The target is glutaredoxin-1: MAQEFVNCKIQSGKVVVFIKPTCPYCRKTQEILSQLPFKRGLLEFVDITATNNTNAIQDYLQQLTGARTVPRVFIGKDCIGGCSDLLSMQQNGELTARLKQIGALQL

The starting nanobody, numbered sequentially along its chain: QLQLVESGGGLVQAGGSLRLSCTASGSTGDMGWFRQGPGKEREFVAVIFWIGGDTYYVDSVKGRFTISRDNAKNTLYLQMNSLKSEDTAVYYCAAGGRPYPDEFEYWGKGTRVTVSS

A model of the two together, with the target as the first chain:
């Protein structure tokens, strides 16, 4: 169930972020990404506390990405890490370049 | 090991104000205030991020609480205005550290805030 929940969200050409509403790093990640001109439907924030499977989802994210913490940021099928990793990519210009490369941003 | 010491808690009437302080024994990264009310899970109240100085608040305190820090004194502040009974909690200072980025590894012992109805 946790594996299917996570895997069905991740897809090429889309940014998916697994979050908890109570996490301040998740709030910062949402602010960074929501300021970018994503094409409709290509940015999604997934609240892992919306079901009673939160621990199992985090365990699977640990297995899949090497970390169970939120936020967990996927650009296409690649996990780029958490909030600090996203901020680093934004500051060095790599974030915008990567998102344009996968076609996620409006031109 | 980084030590965080909170002060400024106490008993205050609803509508009143308090200012919390947290002194760190050394250099810190991200810092924040969390609270735990009776029978509740700990929740973030306000965070100030090291890079950029961005601040974020839980919705229930927005416009009433202000987080700030004085890096020269290694001190974090929380100005709490227009206090409500639901703000009653133990308030914890927290700091981000190694080895796990995007986490608050260091915690103070807490300072109690009681807002009388």
């Amino acid at each position: 169930m946790a594996q299917e929940f996570v895997n069905c969200k991740i897809q090429s050409g889309k940014v998916v972020v697994f979050i908890k509403p109570t996490c301040p790093y998740c709030r910062k990640t949402q602010e960074i990404l929501s300021q970018l001109p994503f094409k409709r439907g290509l940015l999604e924030f997934v609240d892992i506390t919306a079901t009673n499977n939160t621990n199992a989802i985090q365990d699977y994210l640990q297995q899949l990405t090497g970390a169970r913490t939120v936020p967990r940021v996927f650009i296409g099928k690649d996990c780029i890490g958490g909030c600090s990793d996203l901020l680093s990519m934004q500051q060095n210009g790599e974030l915008t370049a990567r998102l344009k490369q996968i076609g996620a941003l409006q031109l | 090991q980084l030590q965080l010491v909170e002060s400024g808690g106490g008993l205050v009437q609803a509508g009143g104000s308090l200012r919390l302080s947290c002194t760190a024994s050394g250099s810190t990264g991200d810092m924040g205030w969390f609270r735990q009310g009776p029978g509740k899970e700990r929740e973030f109240v306000a965070v100030i991020f090291w890079i950029g100085g961005d601040t974020y608040y839980v919705d229930s305190v927005k416009g009433r609480f202000t987080i700030s820090r004085d890096n020269a004194k290694n001190t974090l502040y929380l100005q709490m205005n227009s206090l409500k009974s639901e703000d009653t909690a133990v308030y914890y200072c927290a700091a981000g550290g190694r080895p796990y980025p995007d986490e608050f590894e260091y915690w103070g012992k807490g300072t109690r805030v009681t807002v009388s109805s």

All structures and effects on binding described here are computed, and none has been tested by experiment.

The first variant, W50S/D54S in the binder's CDR2, is predicted to raise binding greatly. Position 50 has no steady target contact before or after. D54 forms a salt bridge with target K28 but lies near the like-charged E31, whereas serine only grazes K28 and L87. Binder F49 now reaches target L87, I51 reaches S84, and T55 gains a backbone hydrogen bond to K28, while some packing on target T22 and P24 is lost. Relieved repulsion and a reseated loop may explain the gain, though neither replacement can be credited alone. This variant becomes the template, the design on which the next replacements are made.

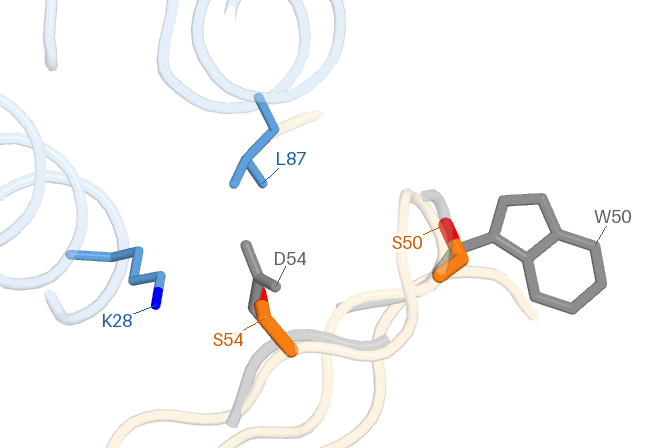
W50S/D54S near target K28 and L87, with the old binder laid onto the new pose, old side chains in gray, new ones in orange and target residues in blue. Only one of the repeated predictions is pictured each time, with dashes for its possible hydrogen bonds; some don't hold up in repeat predictions, and the text doesn't count them.

The F49Y/P101E variant probably binds much less strongly, by the model's estimate. In the template, F49 rests against target Y25, K28 and L87, and P101 in CDR3 brushes S84. The variant cannot be placed reliably, so a penalty for burying a hydroxyl or adding a charge is only a guess.

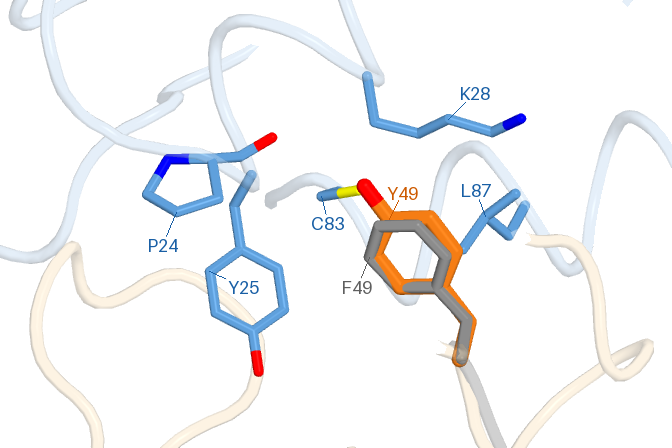
F49Y laid onto the earlier pose, among target P24, Y25, K28, C83 and L87.

The F104L variant is expected to show stronger binding than the template, and takes its place. Both side chains at this CDR3 position lie against target Y25, so the contacts do not explain the gain. Perhaps the smaller leucine fits beside the ring more easily.

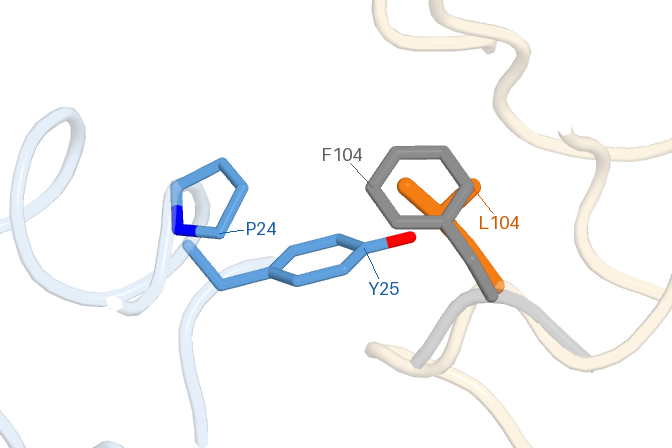
F104L beside target P24 and Y25.

Here D102I sharply lowers predicted binding. This CDR3 aspartate sits against target Y25, G82, C83 and S84, hydrogen bonding to the backbone of C83 and S84 and to the S84 side chain. Those two residues begin a helix, a natural site for a carboxylate. Isoleucine cannot make such bonds, which may be why no dependable pose emerges.

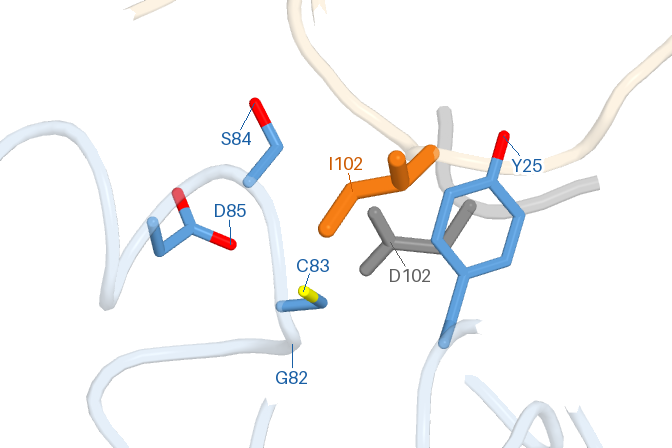
D102I with target Y25 and G82 through D85.

The Y56F variant probably binds less strongly, according to the prediction. Either ring, just past CDR2, lies along target R27, K28 and E31, so packing does not account for the loss. The hydroxyl may suit these charged surroundings, although its hydrogen bond to E31 in the starting design is not seen in the template.

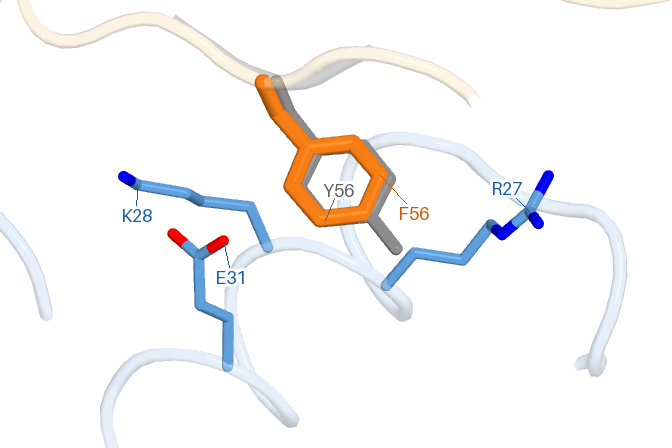
Y56F against target R27, K28 and E31.

The I51L/P101G variant is expected to show far weaker binding than the template. Binder I51 normally contacts target S84 and L87, with P101 at the fringe of S84, but the variant's placement is uncertain. An altered side-chain shape, a looser CDR3 or both could be responsible.

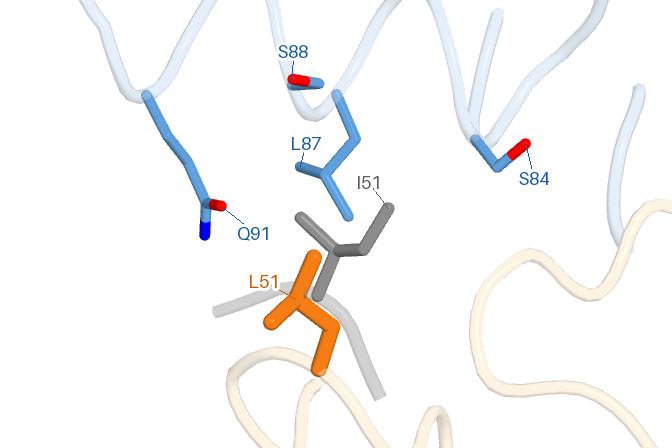
I51L near target S84, L87, S88 and Q91.

Back at position 102, D102Y lowers modeled binding greatly and leaves no trustworthy pose. Tyrosine can hydrogen bond, but a bulky neutral ring is likely a poor substitute for a compact carboxylate against target C83 and S84.

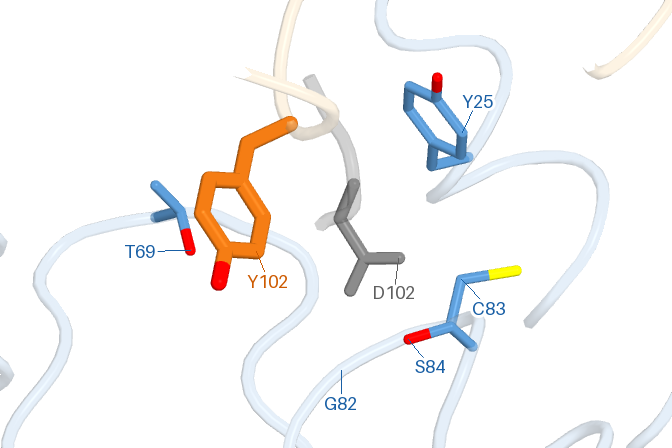
D102Y with target Y25, T69, G82, C83 and S84.

The F49L variant is predicted to bind much less strongly. The template's phenylalanine spans target Y25, K28, C83 and L87, and with leucine the model settles on no clear arrangement. Hydrophobicity alone seems insufficient, and the ring's reach and flat face may be needed.

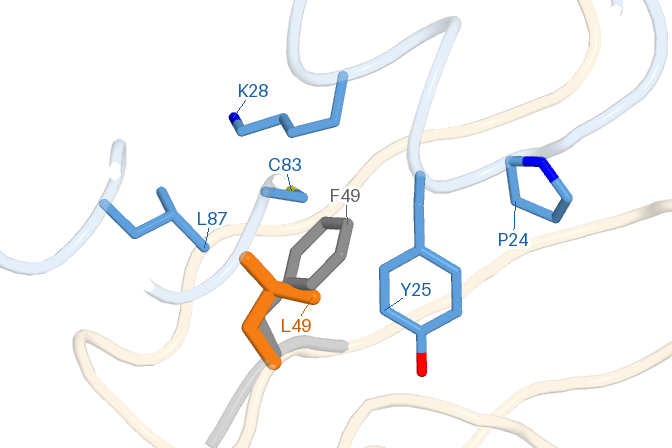
F49L laid onto the earlier pose, with target P24, Y25, K28, C83 and L87.

The D30Y/P101Q variant will presumably show far weaker binding than the template, judging from the computation. D30, in CDR1, touches and hydrogen bonds to target Y25, while P101 hardly meets S84. Losing the D30 bond is a plausible cause, but with two replacements and no reliable structure the blame cannot be assigned.

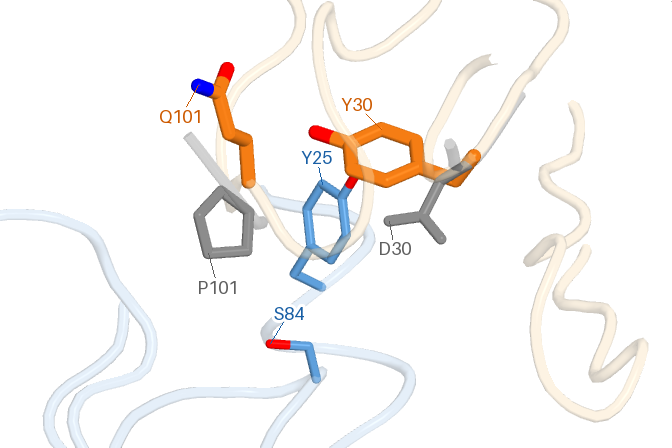
D30Y/P101Q laid onto the earlier pose, near target Y25 and S84.

On its own, I51L lowers predicted binding steeply. Leucine keeps the contact with target L87 but exchanges S84 for S88, a turn further along the helix. Isoleucine's branching apparently fits this surface better, and the earlier loss with I51L/P101G need not have depended on the glycine.

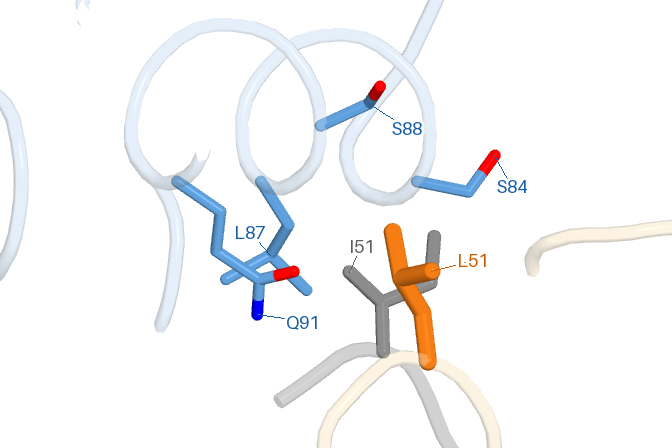
I51L alongside target S84, L87, S88 and Q91.

The G97L/L104F variant probably binds less strongly, as modeled. Binder position 97 makes no lasting contact with either residue, and position 104 stays against target Y25. Undoing F104L could be enough to explain the decline, leaving the effect of G97L unclear.

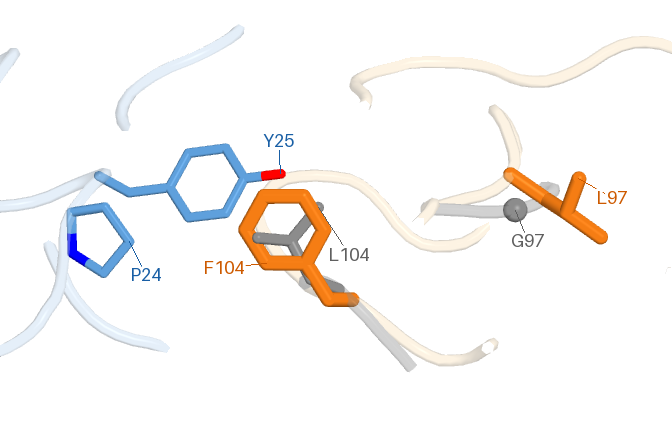
G97L/L104F with target P24 and Y25.

The D102E variant is expected to show much weaker binding than the template. The charge survives, yet no convincing complex is found. With isoleucine and tyrosine also disfavored, the hydrogen bonds to target C83 and S84 appear to require a carboxylate at just aspartate's length.

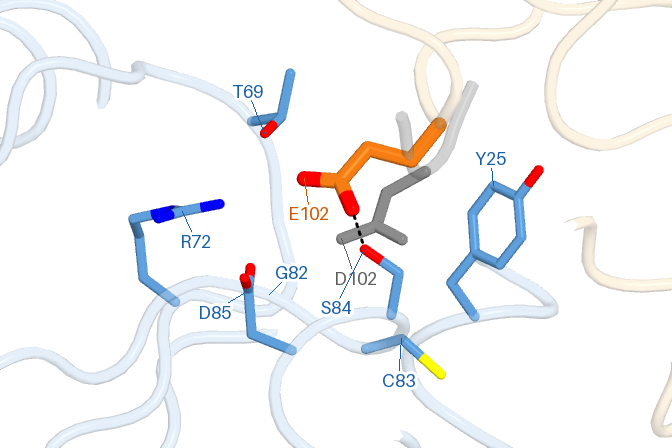
D102E among target Y25, T69, R72 and G82 through D85.

Here L104V cuts computed binding severely. Leucine leans on target Y25, whereas the valine variant has no well-defined pose. The shorter, beta-branched valine may fall short of a ring that both leucine and phenylalanine reach.

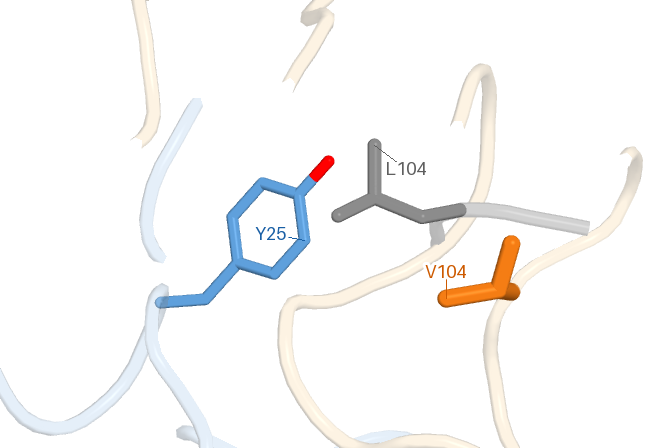
L104V laid onto the earlier pose, beside target Y25.

The F49E variant is predicted to bind far less strongly. Glutamate could in principle pair with target K28, but it gives up the ring that also covers Y25, C83 and L87, and the binder's position becomes uncertain. As with leucine, the inference is that this site wants a broad nonpolar face.

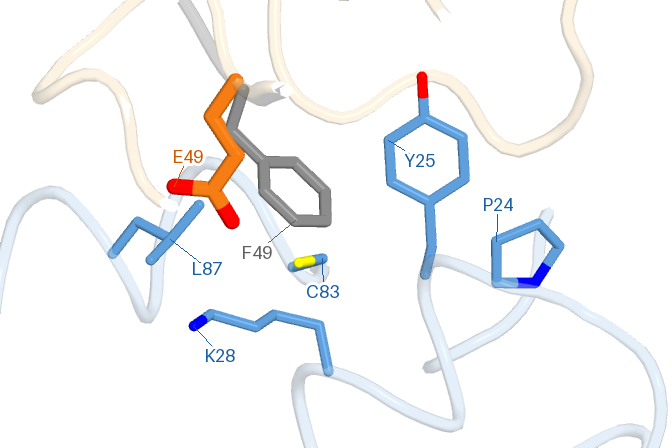
F49E laid onto the earlier pose, among target P24, Y25, K28, C83 and L87.

The G52R variant is expected to show much weaker binding than the template. This CDR2 glycine only skims target Q91, while arginine packs against it, so the contacts offer no explanation. The turn may depend on backbone angles that glycine adopts most readily.

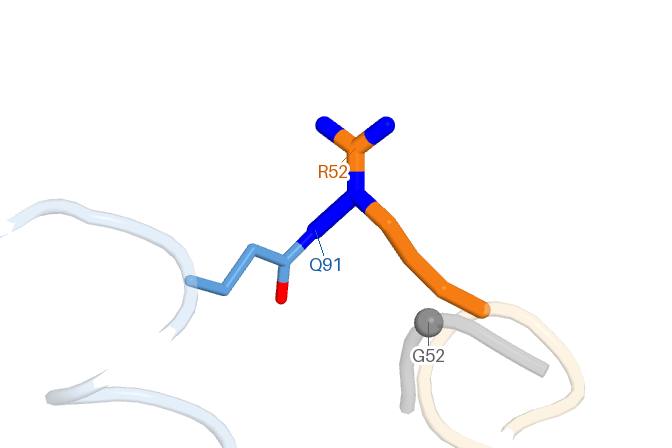
G52R next to target Q91.

In the strand leading into CDR2, V47I raises predicted binding and joins the template. Valine scarcely reaches target P24, whereas isoleucine nestles against both P24 and Y25. The extra carbon likely fills a small gap beside these two rings.

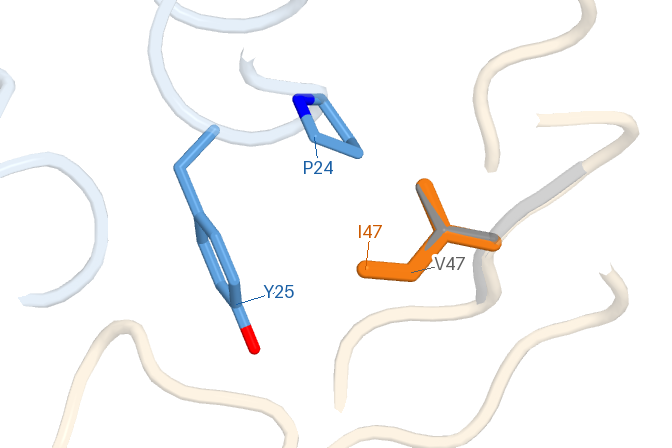
V47I with target P24 and Y25.

The D30Q variant probably binds much less strongly, on the model's evidence. Aspartate hydrogen bonds to target Y25, and the glutamine variant yields no credible pose. The longer, neutral amide may be unable to reproduce that bond, a reading that also fits D30Y/P101Q.

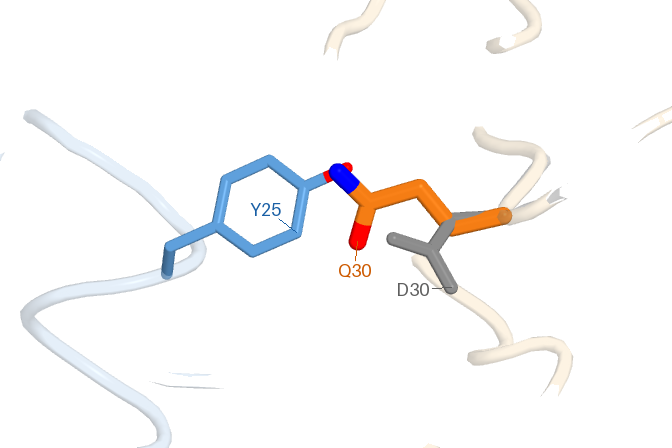
D30Q laid onto the earlier pose, near target Y25.

The Y56F/E103D variant is expected to show weaker binding than the template. Binder F56 retains the packing on target R27, K28 and E31. In CDR3, E103 contacts target T69 and makes a backbone hydrogen bond to Y25, while the shorter aspartate has only a glancing contact with Y25. That loss may matter, but Y56F is unfavorable by itself, so the share due to E103D is unresolved.

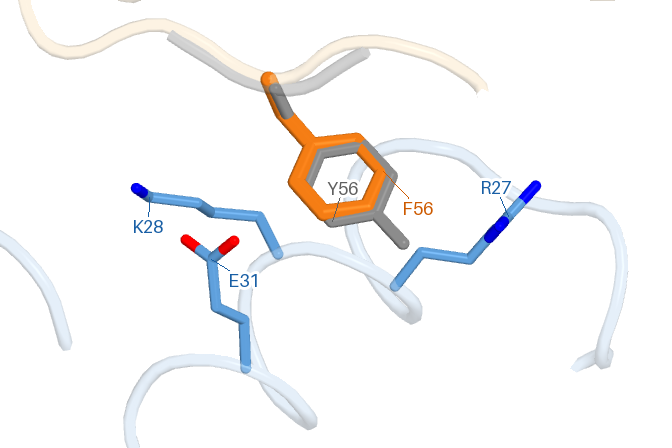
Y56F alongside target R27, K28 and E31.

The best design carries V47I/W50S/D54S/F104L, has a confidently modeled interface, and is predicted to bind far more strongly than the starting nanobody: QLQLVESGGGLVQAGGSLRLSCTASGSTGDMGWFRQGPGKEREFVAIIFSIGGSTYYVDSVKGRFTISRDNAKNTLYLQMNSLKSEDTAVYYCAAGGRPYPDELEYWGKGTRVTVSS

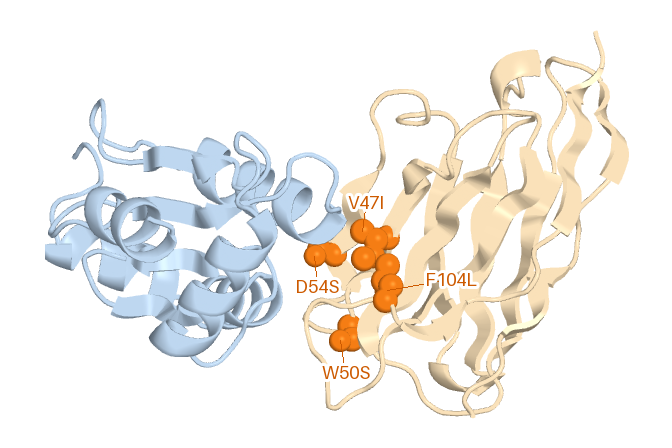
The whole final complex, with the target in pale blue, the binder in pale orange and the side chains that differ from the start as orange spheres.

The predictions favor a binder that surrounds target Y25 and engages the helix beginning at C83. On the binder, that means aspartate at 30 to hydrogen bond to the tyrosine and aspartate at 102 to meet the start of the helix. The nonpolar positions need particular shapes: isoleucine at 47 against target P24 and Y25, phenylalanine at 49 across Y25, K28 and L87, isoleucine at 51 on S84 and L87, and leucine at 104 on Y25. Tyrosine is preferred at binder position 56, along target R27, K28 and E31. Serines at binder positions 50 and 54 are favored as a pair, glycine is preferred to arginine at 52, and nothing argues for changing P101 or E103.

The models discourage lengthening or neutralizing the aspartates at 30 and 102, removing the ring at 49, shifting the branch at 51 and shortening 104 to valine. Against this target, even a chemically conservative replacement can carry a large predicted cost if its length or shape does not fit.